The starting design was a 94-residue minibinder set against an ABM domain-containing protein from Leptospira.

Target sequence: MKQVGFFLPNDSIFKNSVPMIVVVSSYKVLEEKIEEFKKASQEMAKESTESEEGVLRLDVLQGDGDPGRFLFMEIYKNETARKQHLESPQFISWRRAVPEWFSQGSTSIQYIPVHIDFK

Starting binder sequence: EELKFEGLGGLEKNPEFRKLFEELFKLAEKMKKEKDFSPEKLKEAERIFRKMFAIYRKTPSPNQQILFPFPLAPGLTLDLFFDGNYGSLHLIED

Backbone model:
């Protein structure tokens, strides 16, 4: 995959000294696309945690009473790491494929961790 | 192609944002029809994208994502992405 384009804000604004960040993303997926979404998301998550040092965690969760609802728990070393993830080939491939599978608009909310355990 | 406003995180109700999205859509359709994927066309798309991002950043709506791939050719996409404080516009070739 080759990419040329623009990313905002400018890279010179990001600093590696910013604290660890957590992002919670939510998706609602068409019933007939659930299995495709699970597979694509699992592959993207595995590649991200294996190839990107700054992606500390990327969990893909499915609603236990709502199989079309998904929640991603994303932990990044800092904002620079999240920027790198947002431009990664596997994330771009994922985000090109999945929007036609959504039944509702998607959201993400950024948090600053107050306490986090990796075990 | 039909212009779809779903997935714009409520920003489809903003007349200025809607007009900019329509401009970007028309530019993408022209790029596709004319097979013109030059740096000049990408710069035109960038100007529209930057205006859209400025509005997106000021909107008080919750952190709605915008994910819009515009197919230009087999294996070639103009990809629009907004996510909280971030935005990108990429020409992507498989």
């Amino acid at each position: 995959m080759k990419q040329v384009g623009f990313f905002l804000p400018n890279d010179s604004i990001f600093k590696n000294s910013v604290p660890m960040i957590v992002v919670v993303s939510s998706y609602k997926v068409l019933e007939e696309k659930i299995e495709e979404f699970k597979k694509a998301s699992q592959e993207m998550a595995k590649e991200s945690t294996e190839s990107e040092e700054g992606v500390l965690r990327l969990d893909v969760l499915q609603g236990d009473g709502d199989p079309g609802r998904f929640l991603f728990m994303e932990i990044y070393k800092n904002e620079t790491a999240r920027k790198q993830h947002l431009e990664s080939p596997q994330f771009i491939s994922w985000r090109r494929a999945v929007p036609e599978w959504f039944s509702q608009g998607s959201t993400s909310i950024q948090y600053i961790p107050v306490h986090i355990d990796f075990k | 192609e039909e212009l779809k406003f779903e997935g714009l995180g409520g920003l489809e109700k903003n007349p200025e944002f809607r007009k900019l999205f329509e401009e970007l859509f028309k530019l993408a359709e022209k790029m596709k029809k004319e097979k013109d994927f030059s740096p000049e066309k990408l710069k035109e798309a960038e100007r529209i994208f930057r205006k859209m991002f400025a509005i997106y950043r000021k909107t008080p709506s919750p952190n709605q994502q915008i994910l819009f791939p515009f197919p230009l050719a087999p294996g070639l996409t103009l990809d629009l992405f907004f996510d909280g404080n971030y935005g990108s516009l990429h020409l992507i070739e498989d």

The binder's third strand paired with the target's N-terminal backbone between Lys2 and Leu8, while its second helix covered target Phe6 and Leu8. A binder loop carrying Asn63 and Gln65 hydrogen-bonded to target Ser108 and Ser106. Binder Asp79, Asp83 and Asp94 formed salt bridges with target Arg95, Arg82 and Arg96, respectively.

All structures, and each swap's effect on binding, were computed rather than measured. Every step altered the binder serving as the template, meaning the best design so far.

## Step 1: Positions 77 and 92

Swapping Thr77 to Lys and Ile92 to Ala was computed to be strongly unfavorable. Thr77 had hydrogen-bonded to target Arg96, and binder Ile92 had rested against target Met1, Ile92 and Arg96. The variant could not be placed reliably, perhaps because lysine repelled the arginine or alanine offered too little hydrophobic surface.

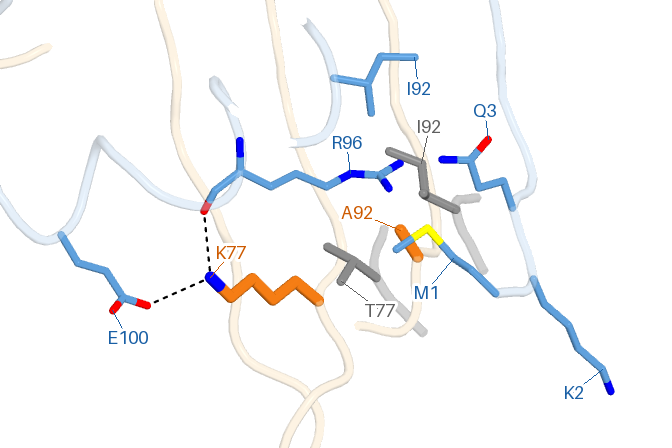
Ile92 to Ala and Thr77 to Lys are shown near target Met1, Ile92 and Arg96, with old side chains gray, new ones orange and target residues blue. Each close-up shows one of several predicted models, with close polar atoms joined by dashes; the text follows the consensus of the predictions, so the two can differ.

## Step 2: Positions 15 and 92

Pro15 to Glu with Ile92 to Val was computed to be favorable, and both entered the template. Position 15 made no lasting target contact in either form, and valine kept isoleucine's partners, so the contacts did not explain the gain.

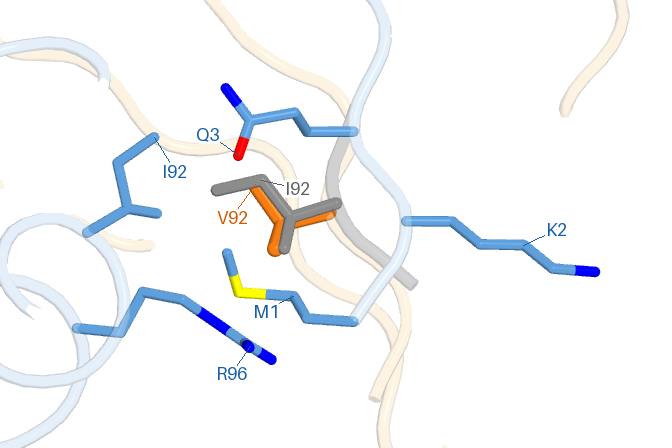
Ile92 to Val is shown beside target Met1, Ile92 and Arg96.

## Step 3: Positions 42 and 91

Leu42 to Val and Leu91 to His gave a highly unfavorable prediction, with no dependable bound arrangement. Leu42 had touched target Phe6, and Leu91 had paired its backbone with target Val4. Histidine can make the same backbone bond, which suggested a problem in side-chain packing at either site.

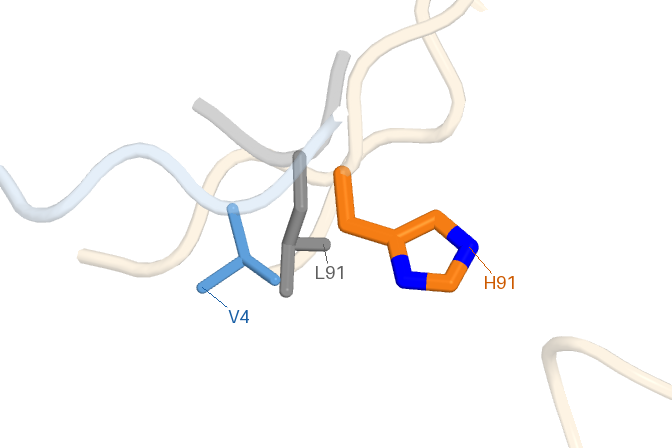
Leu91 to His is shown beside target Val4.

## Step 4: Positions 49 and 94

Changing Phe49 to Trp and Asp94 to Glu was computed to be unfavorable. Glutamate kept the salt bridge to target Arg96, while tryptophan held target Phe6 and Leu8 and added Phe7. Binder Leu42 gained contact with target Val4, but binder Arg50 left target Leu8. The larger ring may have displaced its neighbors.

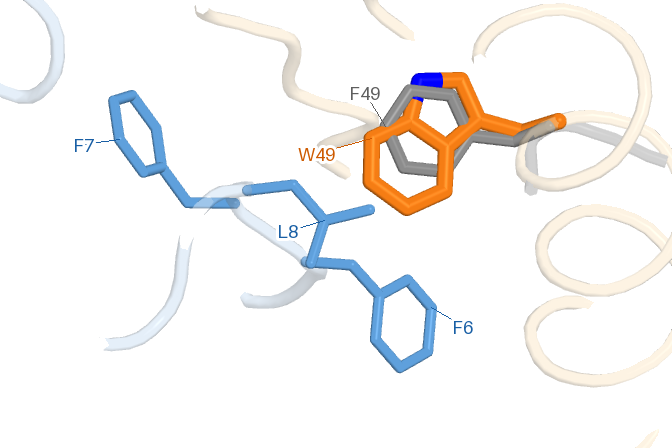
Phe49 to Trp is shown with target Phe6, Phe7 and Leu8.

## Step 5: Positions 49 and 63

The calculation rated Phe49 to Ile with Asn63 to Asp strongly unfavorable. Aspartate preserved the contacts with target Ser108 and Ile109, and binder Glu93 gained a salt bridge to target Lys2. However, position 49 lost target Leu8 and binder Leu42 lost target Phe6, so thinner hydrophobic cover was a plausible cause.

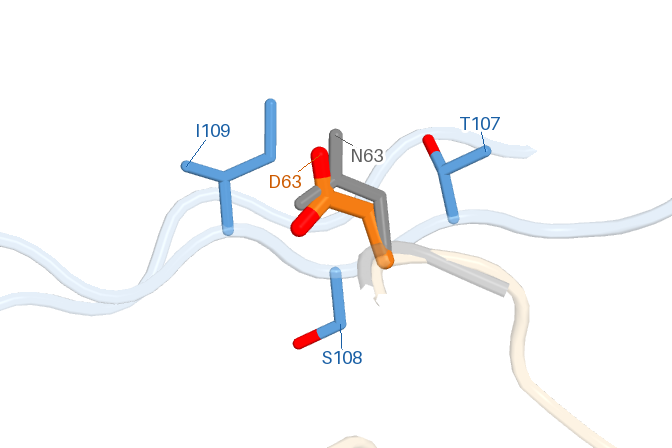
Asn63 to Asp is shown along target Thr107, Ser108 and Ile109.

## Step 6: Positions 77 and 83

Thr77 to Glu and Asp83 to Trp were computed to be very unfavorable together, leaving the binder's position uncertain. Thr77 had bonded to target Arg96, and Asp83 to target Arg82 and Ser108. A bulky, neutral tryptophan could not keep the salt bridge and may have crowded this polar site.

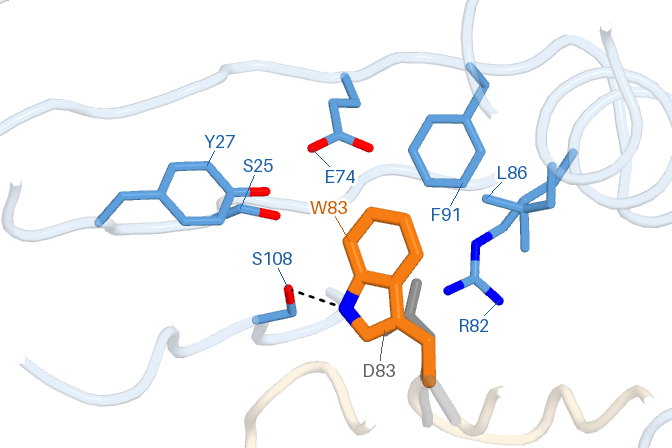
Asp83 to Trp is shown among target Tyr27, Arg82, Leu86 and Ser108.

## Step 7: Positions 46 and 65

An unfavorable prediction followed the swaps Glu46 to Phe and Gln65 to His. Position 46 still lay against target Phe6. Histidine retained the bonds to target Ser106 but lost the hydrogen bond to target Tyr27. Binder Phe49, Asn63 and Pro69 also lost their respective packing against target Phe6, Ile109 and Arg96, suggesting a wider loosening.

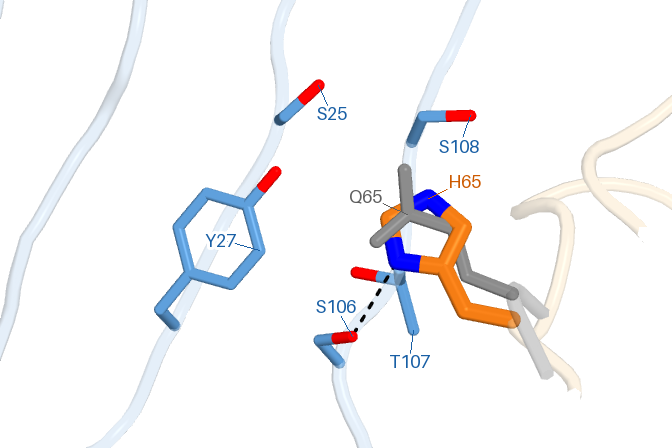
Gln65 to His is shown with target Tyr27 and Ser106 through Ser108.

## Step 8: Positions 64 and 79

Gln64 to Lys with Asp79 to Glu was computed to be strongly unfavorable, and no trustworthy complex emerged. Gln64 had only grazed target Gly105 through Thr107, whereas Asp79 had paired with target Arg95. Glutamate's extra length may have misplaced the charge, although the lysine could also have been responsible.

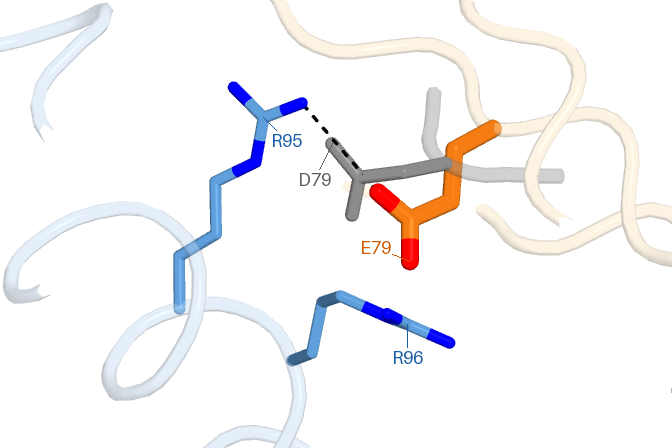
Asp79 to Glu is shown near target Arg95 and Arg96.

## Step 9: Positions 49 and 85

For Phe49 to Leu and Asn85 to Gln, the computed effect was heavily unfavorable. Phe49 had covered target Phe6 and Leu8, while Asn85 had merely brushed target Leu8 and Pro9. The new contacts were uncertain, but alongside the tryptophan and isoleucine variants, this hinted that position 49 suited phenylalanine's particular shape.

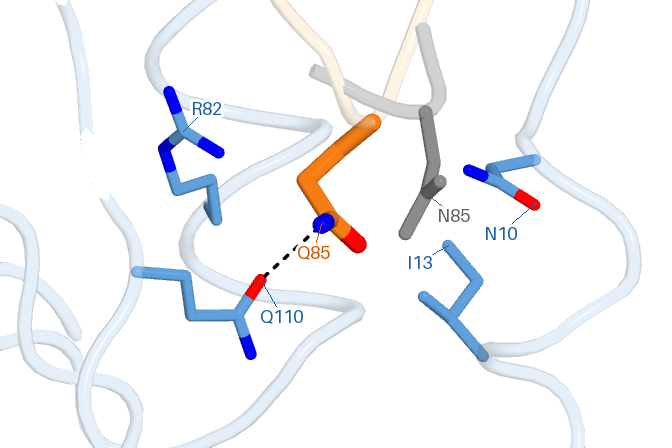
Asn85 to Gln is shown with target Asn10, Ile13, Arg82 and Gln110.

## Step 10: Positions 63 and 91

Swapping Asn63 to Ile and Leu91 to Glu was computed to be very unfavorable and left the docking unresolved. The original residues had made backbone bonds to target Ser108 and Val4, respectively. A branched side chain in the loop or a charge on the strand might have unsettled those pairings.

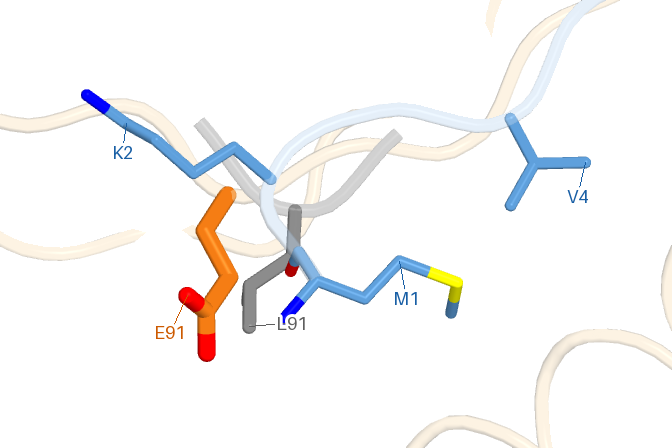
Leu91 to Glu is shown near target Met1, Lys2 and Val4.

## Step 11: Positions 8 and 81

Leu8 to Thr and Phe81 to Tyr gave a favorable prediction, and both were carried forward. Binder position 8 had no persistent target contact, and tyrosine kept the ring's packing against target Leu86, Phe91 and Arg95. Binder Glu6 reached target Thr107, while binder Asn63 left target Ile109. The hydroxyl may have suited a partly polar site, but neither swap was tested alone.

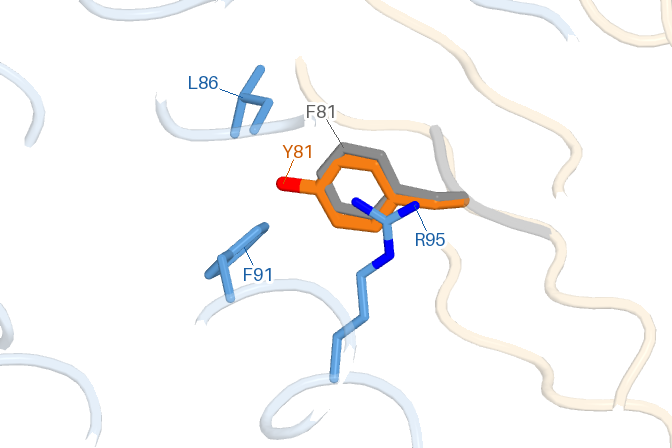
Phe81 to Tyr is shown against target Leu86, Phe91 and Arg95.

## Step 12: Positions 84 and 91

Gly84 to Ser with Leu91 to Ala was computed to be highly unfavorable, with no convincing fit to the target. Gly84 had lacked a stable contact, and Leu91 had paired with target Val4. Serine may have strained the loop, or alanine removed bulk that supported the strand.

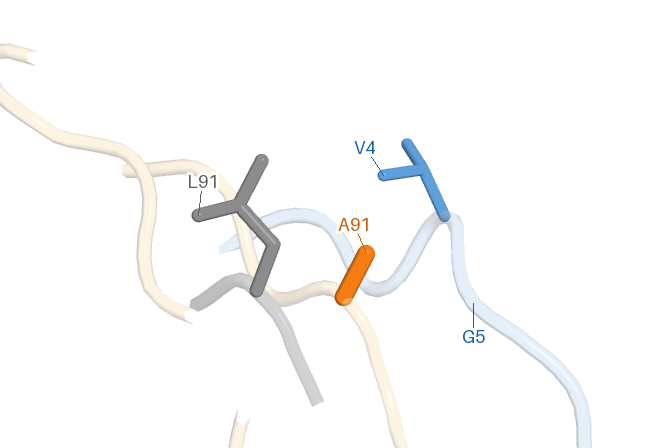
Leu91 to Ala is shown beside target Val4 and Gly5.

## Step 13: Positions 92 and 93

The pair Val92 to Phe and Glu93 to Ala was computed to be favorable and joined the template. Phenylalanine kept target Ile92 and Arg96 and exchanged target Met1 for Gln3. Alanine retained the backbone bond to target Lys2 and added packing against target Val4. Better nonpolar fit may have outweighed the losses: binder Gln65 and Pro69 stopped packing against target Ser108 and Arg96, respectively, and binder Thr77 lost its hydrogen bond to that arginine.

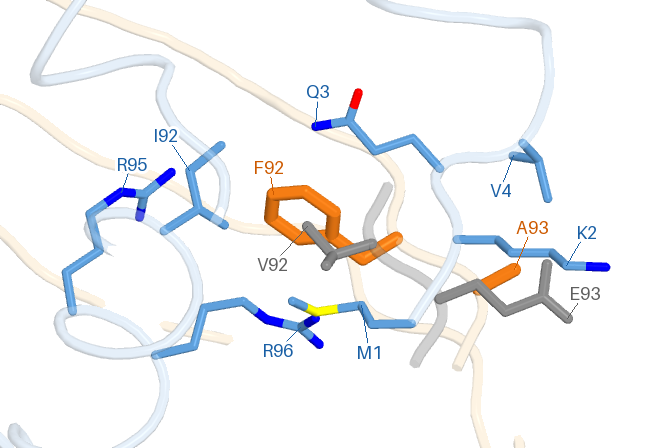
Val92 to Phe and Glu93 to Ala are shown with target Met1 through Val4, Ile92 and Arg96.

## Step 14: Positions 81 and 90

Changing Tyr81 to Phe and His90 to Ser was strongly unfavorable in the calculation. Phenylalanine touched target Leu86 as well as Phe91 and Arg95, which tyrosine had held, and position 90 remained marginal. New contacts even appeared with target Phe6, Tyr27 and Pro99, so the interface offered no clear explanation.

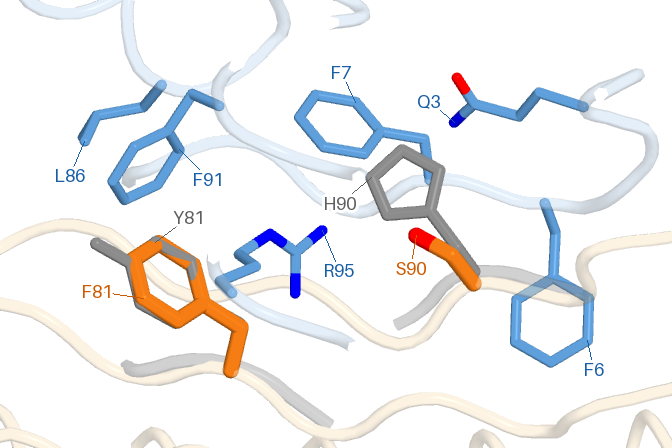
Tyr81 to Phe and His90 to Ser are shown with target Gln3, Phe6, Leu86, Phe91 and Arg95.

## Step 15: Positions 65 and 92

Gln65 to Asn with Phe92 to Tyr was computed to be very unfavorable, and the complex could not be modelled with confidence. Gln65 had bonded to target Ser106 and lain against target Tyr27 and Thr107. The shorter asparagine may have lacked the reach, or tyrosine's hydroxyl may have fitted poorly near target Gln3, Ile92 and Arg96.

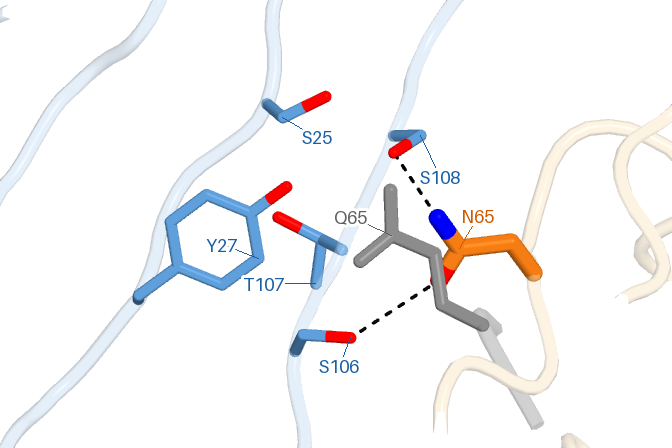
Gln65 to Asn is shown near target Tyr27 and Ser106 through Ser108.

## Step 16: Positions 46 and 86

Glu46 to Lys and Tyr86 to Ile produced a strongly unfavorable prediction without a reliable binding geometry. Glu46 had only skimmed target Leu8, but Tyr86 had lain against target Lys83, Leu86 and Glu87, hydrogen-bonding to the last. Isoleucine lacks both ring and hydroxyl, a plausible cost, although the charge reversal may have contributed.

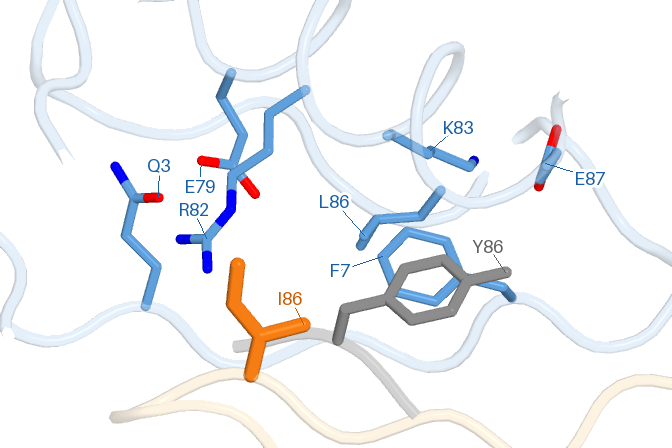
Tyr86 to Ile is shown beside target Lys83, Leu86 and Glu87.

## The resulting design

The best design was the template from step 13, computed to be far more favorable than the start. It carried Leu8 to Thr, Pro15 to Glu, Phe81 to Tyr, Ile92 to Phe (by way of Val) and Glu93 to Ala, and its interface was predicted with confidence.

Final binder sequence: EELKFEGTGGLEKNEEFRKLFEELFKLAEKMKKEKDFSPEKLKEAERIFRKMFAIYRKTPSPNQQILFPFPLAPGLTLDLYFDGNYGSLHLFAD

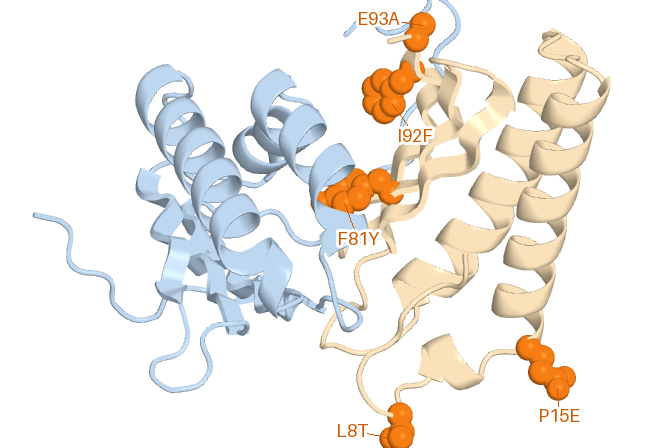
The final complex is shown with the target pale blue, the binder pale orange and side chains that differ from the start as orange spheres.

Because swaps came in pairs, preferences at single positions remained inferences. The predictions favored aspartates at binder positions 79, 83 and 94, facing target Arg95, Arg82 and Arg96. They favored aromatic rings against the target's helical surface, supplied by binder Tyr81, Tyr86 and Phe92. Binder Asn63 and Gln65 provided hydrogen bonds to target Ser108 and Ser106, binder Leu42 covered target Phe6, and the small binder Ala93 paired with target Lys2 while touching Val4.

The predictions also favored keeping binder Phe49 and Leu91: neither was among the final design's main contacts, yet every variant replacing them fared worse. Changes to avoid included lengthening or removing the aspartates, shortening binder Gln65 and giving up the interface tyrosines, even where the replacement looked chemically conservative.